# Reshaping a helical minibinder against a GntR family regulator

Our target is a GntR family transcriptional regulator from Pseudomonadota, possibly just one domain of it: MTTLLNQQPRYLQLAQTLINEIQAGKYGIGDLLPTEYDLCEQFGASRFTVREAVKRLVQMGLVDRQAGVGTRVRAQQAVSGYQQVMQQLGDLQQYTADTELDIVSRQTIEIDESLCGLLRATPGETWLRIEALRRSGESRYPICVSEIYIHPAFRTVENVGSATHEPIYTLIERQFGEQITEVQQEIRAVNVTGAQARQLNVKARSAALWICRHYINRRGEVVEVAISTHPAERFSYSEKFQRDWRPV

We start from this 63-residue minibinder: QMTRQEMEKELQWLMELLIAALRERNRRRAAGEDDPDDPETRDIAQVIEAAMKLIEEYQEALQ

This is the structural model for those sequences.
Amino acid sequence: MTTLLNQQPRYLQLAQTLINEIQAGKYGIGDLLPTEYDLCEQFGASRFTVREAVKRLVQMGLVDRQAGVGTRVRAQQAVSGYQQVMQQLGDLQQYTADTELDIVSRQTIEIDESLCGLLRATPGETWLRIEALRRSGESRYPICVSEIYIHPAFRTVENVGSATHEPIYTLIERQFGEQITEVQQEIRAVNVTGAQARQLNVKARSAALWICRHYINRRGEVVEVAISTHPAERFSYSEKFQRDWRPV
Amino acid sequence: QMTRQEMEKELQWLMELLIAALRERNRRRAAGEDDPDDPETRDIAQVIEAAMKLIEEYQEALQ
Repeated sequence: MTTLLNQQPRYLQLAQTLINEIQAGKYGIGDLLPTEYDLCEQFGASRFTVREAVKRLVQMGLVDRQAGVGTRVRAQQAVSGYQQVMQQLGDLQQYTADTELDIVSRQTIEIDESLCGLLRATPGETWLRIEALRRSGESRYPICVSEIYIHPAFRTVENVGSATHEPIYTLIERQFGEQITEVQQEIRAVNVTGAQARQLNVKARSAALWICRHYINRRGEVVEVAISTHPAERFSYSEKFQRDWRPV
Repeated sequence: QMTRQEMEKELQWLMELLIAALRERNRRRAAGEDDPDDPETRDIAQVIEAAMKLIEEYQEALQ
């Protein structure tokens, strides 16, 4: 490995170093890379070599060139899947607009002890369980597999998985006069199961982001629980925090 | 370990790099900027040589 790297063209060594530094967080999203002049000096490389290395980073989706400004980090991972960007609850509507939900099954289930904590439900309650695959519009593969649980009061909800491109909680609000006032979200790293690997066309035990959302009404009651498993190779989650600004 | 698809993408990128390096060498020659003692001239020559070698290795691996 090390011997082969010493035999590679200097531009590959430079590009790989910058890739590693971006991935390690030395340059964060929005940071500027060193100038081409600085890179020439740091690496003892020609202007041609530096330009080709930066071009490779642009092609990988890691950086953007901005005329008059420089080269700015766009991502810390090569572009390879769907990125969900969240700042506020309304961003879930954008996610739904960008993606298609394909229903695998829909059935009423009786909640047992294993689900009580997760759903904040009482054993014996009958919830609607929906299994689904979510696809980005241009992706060949699903970006996640989902288990969605809907409270007994709303299990007759219509048009789930239709071409409406609406979040399920929005369908519930409209059809039942409900109002979601809070979404509680938990994210965990998991490994896909054998069954999930087949559904997602990824290797068994591949790394994934497990995202669980509890949709809560104005009375503090759980209306919907959505649990989605996203292969890490096709999905990223990002968050932007901005300083509050108050209008005059 | 690289997949066949990954090797094909790398090969394509190396071919593009070789073309770009040859064009830059030709531009520099036309402009009189090709002094063999100039570090940039030597670096571009090394890129051409390394790209040709790697292209051959990837082409053989993909047979």

Two binder helices meet the site. Helix 1 lies across target Y11, F48 and E52 and reaches R56 and Q59, while helix 2 meets target P9, S46, F48 and T49. Every structure and binding outcome here is a computer prediction, with nothing measured.

## E10K, L14V, E16I and E40Q

In the binder, E10 forms a salt bridge with target R56 and E40 rests on target S46, while L14 and E16 graze target Y11 and Q59. Set against the start, this design's predicted affinity comes out behind. No reliable pose emerges. Lysine facing arginine could repel, but the four mutations can't be separated.

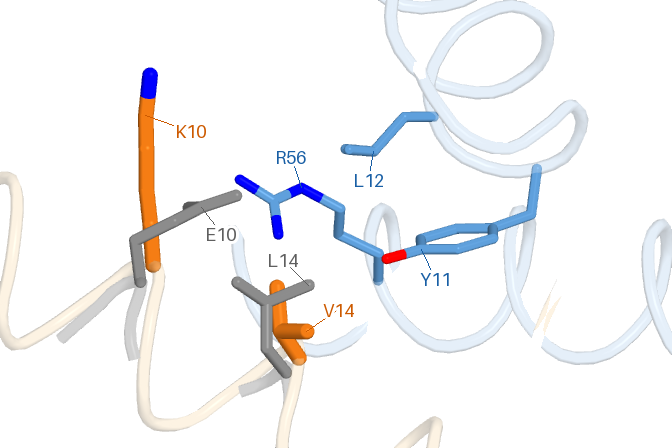
E10K and L14V on the earlier pose near target Y11, L12 and R56, with old side chains gray, new ones orange and target residues blue. The close-ups each come from a single predicted structure, whose polar contacts are dashed; the text follows the consensus of the predictions, so the two can differ.

## E16Q, L17F, E40Y and A51L

Alongside binder E16 and E40, we change L17, which packs against target Y11, F48 and E52, and A51, which brushes target P9. With these mutations, the binder is predicted to bind worse. Its placement is uncertain; three side chains grow, so crowding is possible.

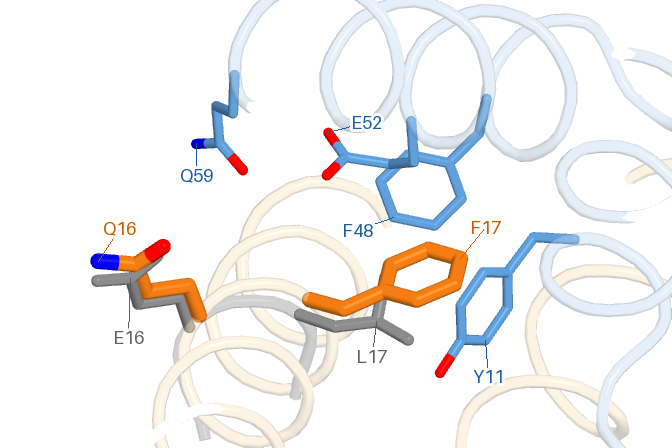
L17F and E16Q on the earlier pose, beside target Y11, F48, E52 and Q59.

## L17F, V47H, K53Q and E57V

Binder L17 changes again, now with V47, which grazes target F48 and T49, and with K53 and E57, which lack steady contacts. Here we expect affinity to increase greatly, and this becomes the best design so far.

F17 keeps leucine's partners, offering a ring to two aromatic neighbours. H47 packs against target P9, Y11 and T49 and hydrogen-bonds to the backbone of target R10 and Y11. Binder E16 gains a hydrogen bond to target Q59, while A20 and D43 lose some packing. The histidine plausibly fills space that valine left open, though no mutation is isolated.

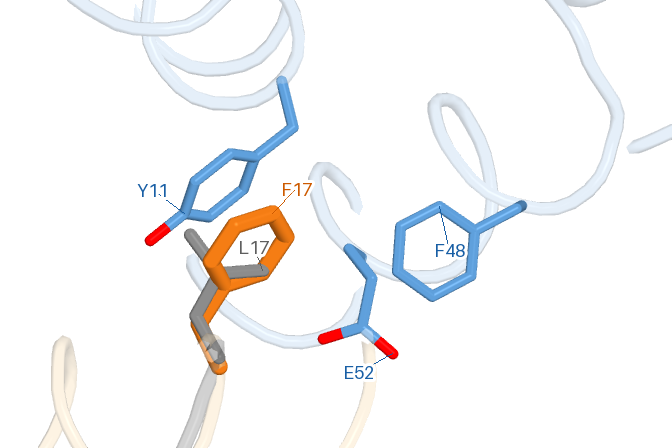
L17F with target Y11, F48 and E52, the old binder laid onto the new pose.

## W13Y, F17Y, A51S and V57K

Binder W13 covers target R56, Q59 and M60, and F17 sits against target Y11, F48 and E52. A51 and V57 skim target P9 and L4. Against the best design so far, modelled affinity comes out far behind. There is no dependable pose, perhaps because two broad contacts are disturbed together.

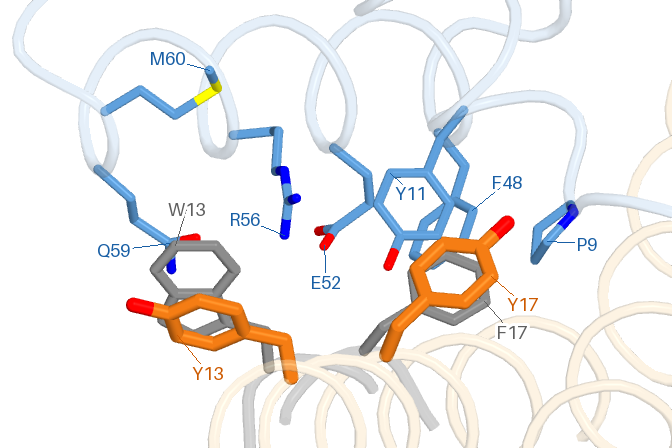
F17Y and W13Y among target Y11, F48, E52, R56, Q59 and M60.

## E10I, E16S, A20H and D43Q

Binder E10 and D43 pair with target R56 and R10, and D43 also hydrogen-bonds to target S46 and T49. E16 bonds to target Q59, and A20 grazes target F48 and E52. If we make these changes, predicted binding is much worse. The model can't place the binder confidently; losing both salt bridges is one plausible cause.

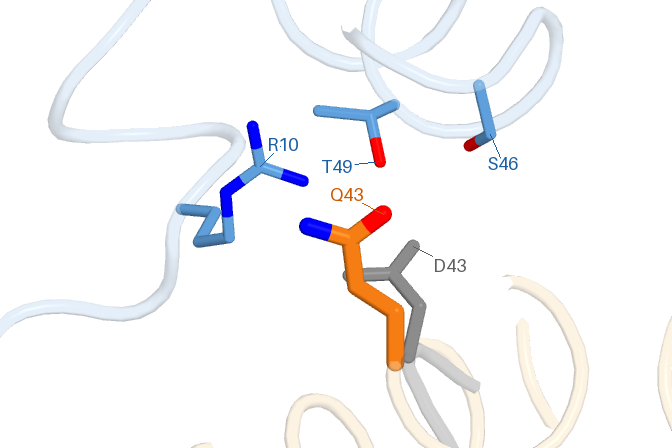
D43Q on the earlier pose, near target R10, S46 and T49.

## D43E and A50S

Binder D43, with its salt bridge and hydrogen bonds, gains one carbon, and A50, against target P9, gains a hydroxyl. Affinity is expected to increase, and we carry both forward. The partners stay the same. Glutamate may reach them more comfortably, but the contacts don't explain the gain.

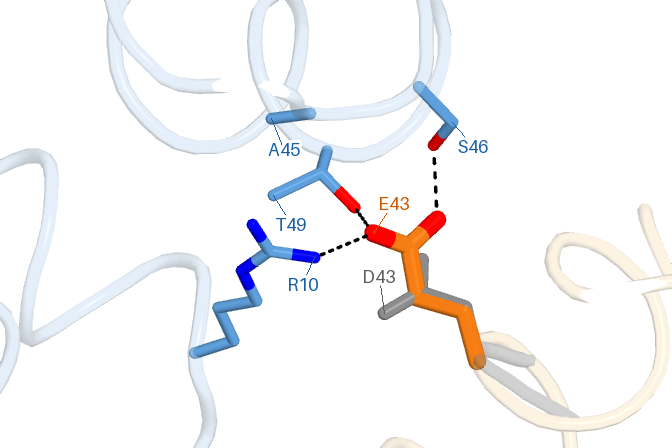
D43E with target R10, S46 and T49, the old binder laid onto the new pose.

## W13Q

Now we replace only binder W13, the ring lying over target R56, Q59 and M60. The computed affinity falls behind the best design so far. Q13 hydrogen-bonds to target R56, but the packing goes, as does binder E16's bond to target Q59. One hydrogen bond apparently can't replace a broad ring against arginine and methionine.

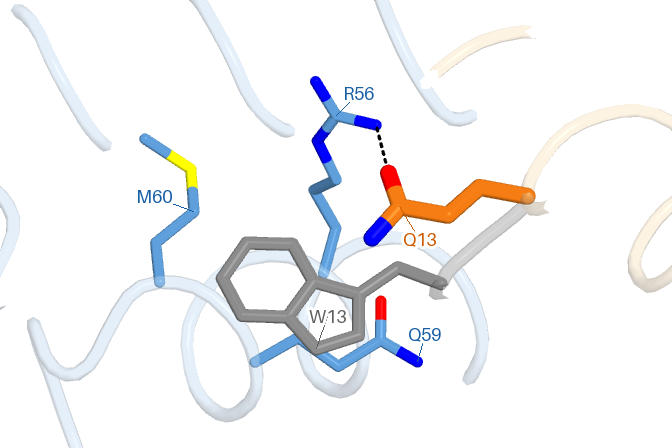
W13Q beside target R56, Q59 and M60.

## Q5A, K9Q, Q12R and W13S

Binder W13 changes along with Q5, which brushes target R234, and K9 and Q12, which hold no steady contact. This binder is predicted to bind worse. The pose shifts: A5 meets target Y141, R12 bonds to target E138's backbone, and E43 loses its salt bridge to target R10. S13 makes only glancing contacts, which fits a need for the ring.

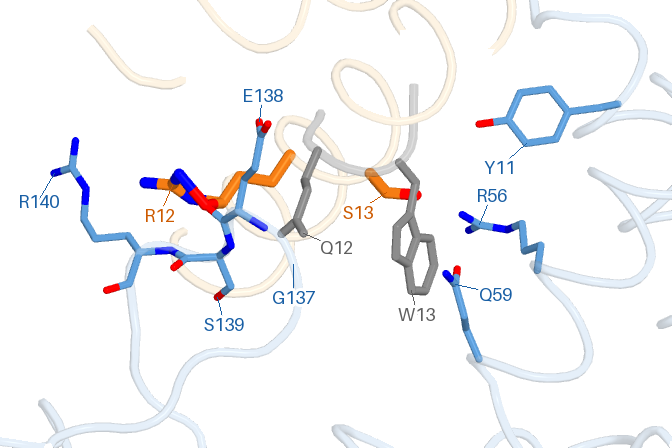
W13S and Q12R with target Y11, R56, Q59 and E138.

## F17W

We enlarge binder F17, seated against target Y11, F48 and E52. Expected affinity decreases sharply. No trustworthy pose remains, suggesting that tryptophan's double ring is too bulky for this space.

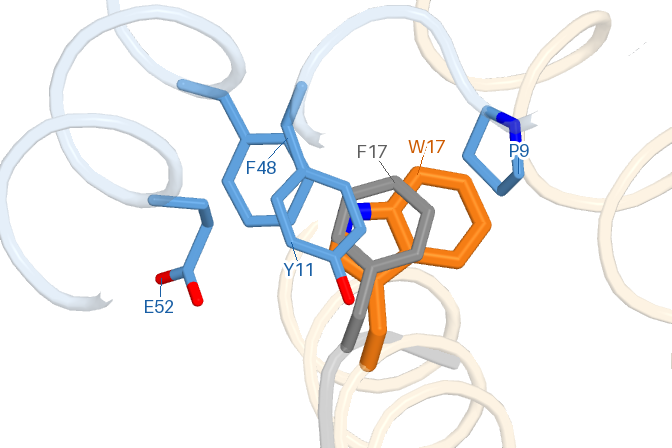
F17W among target P9, Y11, F48 and E52.

## K9R and L14K

Binder K9 has no steady partner, and L14 lightly touches target Y11, L12 and R56. The pair's predicted affinity comes out far behind. R9 skims target S80 and G81, and K14 only grazes target L12. Contacts explain little here, though lysine may bring charge into a greasy spot close to an arginine.

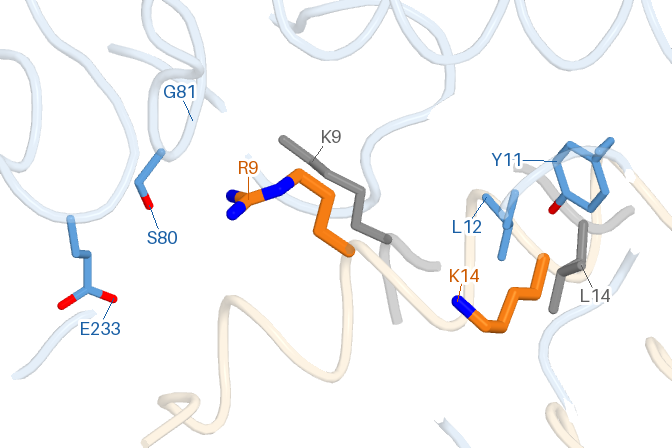
K9R and L14K near target Y11, L12, S80 and G81.

## F17M

Next, binder F17 offers target Y11, F48 and E52 a flexible chain in place of its ring. We predict much worse binding, and the pose is unresolved. Leucine supported a pose in the starting design, so a ring isn't obligatory; shape probably matters as well as greasiness.

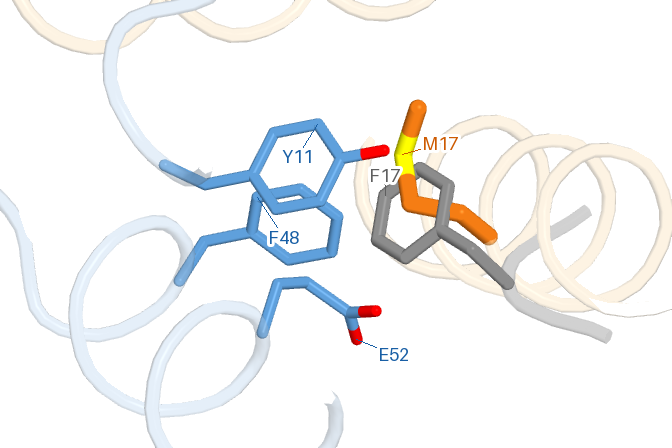
F17M beside target Y11, F48 and E52.

## E10G, E40T, E43L and I44R

Binder E10 and E43 supply the salt bridges to target R56 and R10, while E40 and I44 lean on target S46 and F48. Modelled affinity drops steeply, with no convincing pose. Lost acids, a helix-loosening glycine and a charge beside target F48 could each contribute.

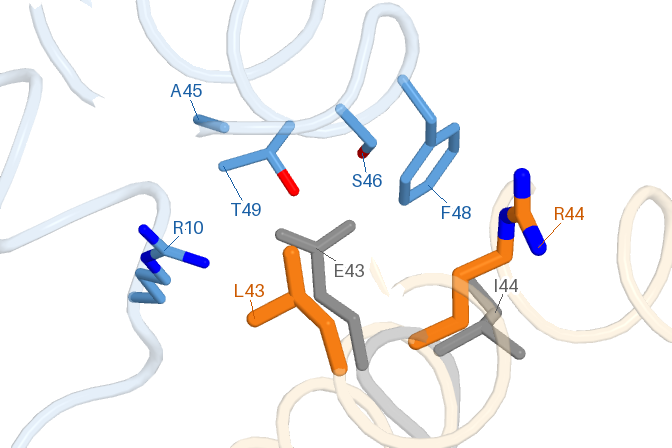
E43L and I44R on the earlier pose, near target R10, S46, F48 and T49.

## L54A

We trim binder L54, which packs against target P9. Predicted affinity comes out ahead, making this the best design so far. The pose shifts, A54 meets target L5, and binder M2 gains contacts with target T2, T3 and L4. Removing bulk seems to let the target's N-terminal loop settle against the binder.

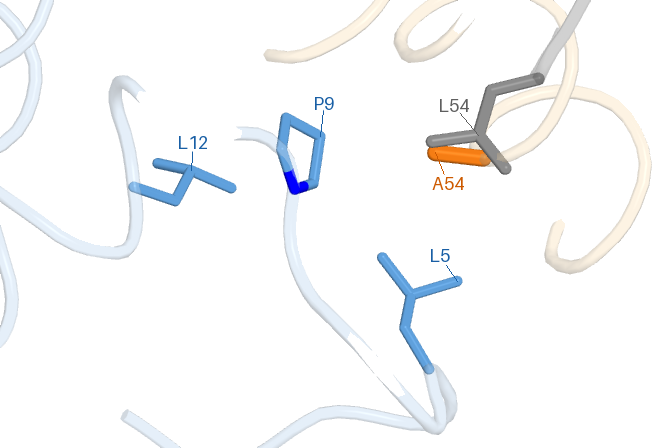
L54A with target L5, P9 and L12.

## E10W, F17Y, E40T and A54L

Binder E10 pairs with target R56, F17 sits against target Y11, F48 and E52, E40 brushes target S46, and A54 touches target L5. Together, these mutations are predicted to make binding far worse. No pose is secure. Restoring leucine reverses the previous gain, but the lost salt bridge or added hydroxyl could matter too.

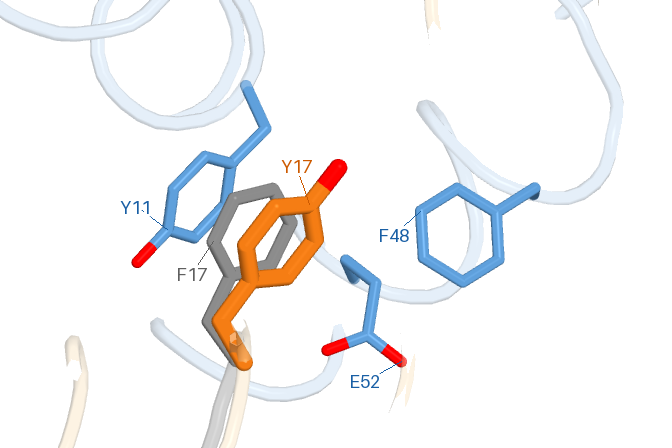
F17Y on the earlier pose, beside target Y11, F48 and E52.

## Q1S and D35G

Binder Q1 and D35 lie in loops, without steady target contacts. Affinity is expected to stay about the same, so we keep the best design so far. S1 just grazes target T2 and G35 gains no partner, as one might expect away from the main interface.

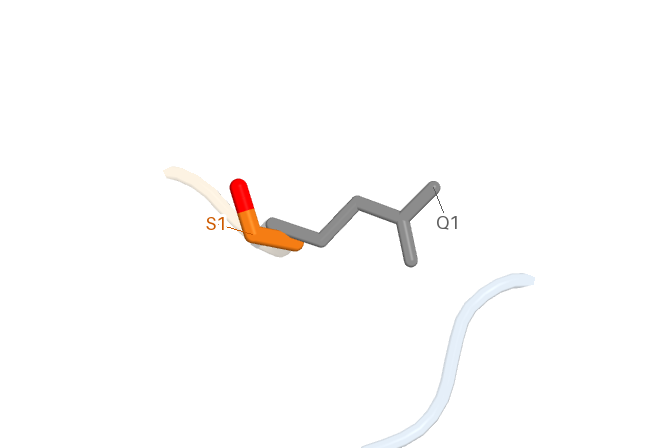
Q1S, the old binder laid onto the new pose, with no target residue close enough to draw.

## M2F, E6K, A20L and Y58H

Binder M2 lies along target T2, T3 and L4. Y58 packs against target L4 and L5, hydrogen-bonding to T3 and the L4 backbone. A20 touches target F48, and E6 has no steady partner. Computed affinity comes out far behind, with the placement in doubt. Altering two residues that hold the target's loop may be responsible.

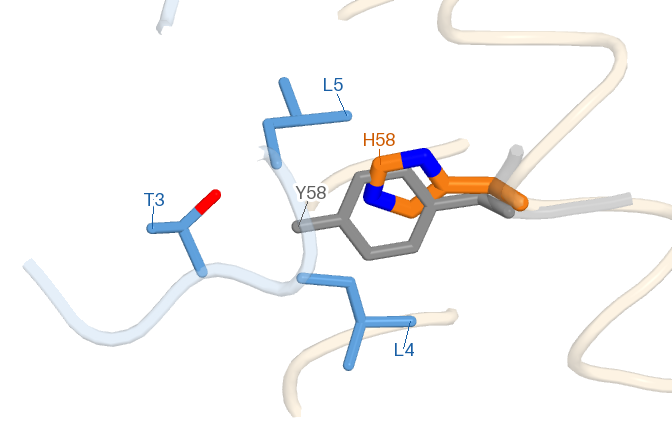
Y58H on the earlier pose, near target T3, L4 and L5.

## I44E and V57L

Binder I44 rests on target F48, and V57 on target L5. With both changed, the binder should bind much worse, by the model's prediction. No firm pose appears. Carboxylate against an aromatic face looks the likelier problem, though leucine might also crowd the loop.

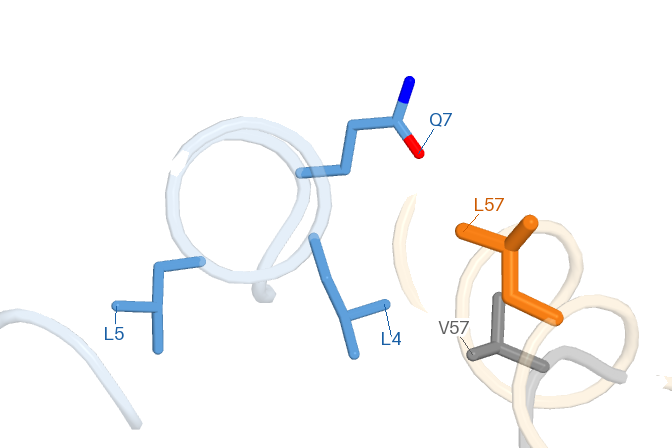
V57L beside target L4, L5 and Q7.

## E16R and A21E

Binder E16 hydrogen-bonds to target Q59, and A21 packs against target F48. We expect a large decrease in affinity, and the model finds no clear pose. Again a charge lands by target F48, while arginine may be repelled by nearby target K55.

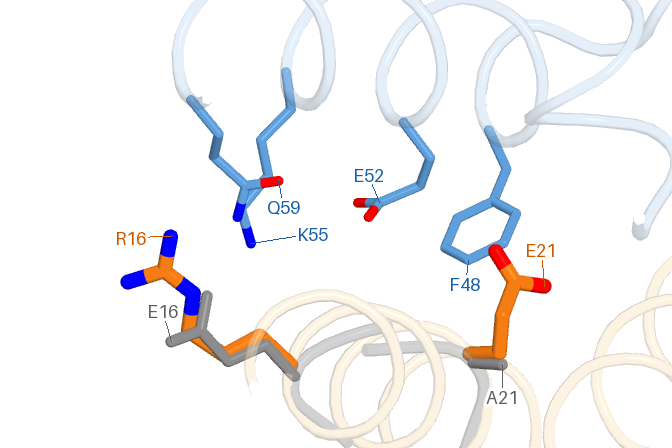
E16R and A21E on the earlier pose, with target F48, E52, K55 and Q59.

## What this target wants

The best design overall carries L17F, V47H, K53Q, E57V, D43E, A50S and L54A. It has a confidently modelled interface and is predicted to bind far better than the start: QMTRQEMEKELQWLMEFLIAALRERNRRRAAGEDDPDDPETREIAQHIESAMQAIEVYQEALQ

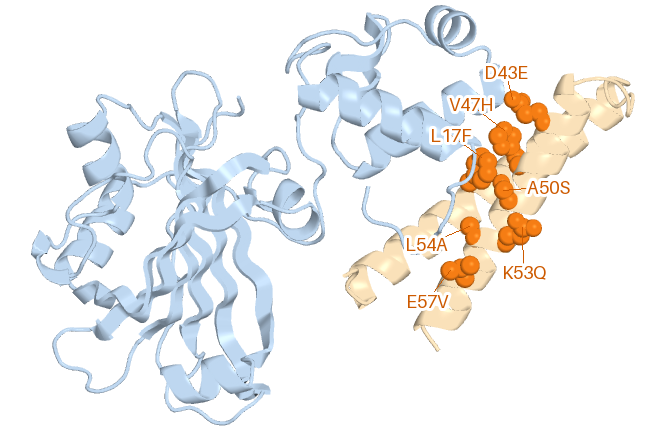
The final complex, with target pale blue, binder pale orange and side chains that differ from the start as orange spheres.

The predictions favor a close hydrophobic fit around target Y11 and F48, supplied by binder F17, I44 and the small A20 and A21. They favor tryptophan at binder position 13, spread over target R56, Q59 and M60.

Around that core, the preferred design has polar partners: binder E10 for target R56, E16 for target Q59, E43 for target S46 and T49, and H47 against target F48 and T49. These preferences are less certain, since those positions only changed alongside others.

At the target's N-terminal loop, the predictions favor a small residue at binder position 54, with M2, V57 and Y58 making contact nearby.

They argue against tryptophan or methionine at binder position 17 and against losing the ring at 13. More tentatively, avoid tyrosine at 17, lysine at 14, removal of the interface acids, and new charges facing target F48.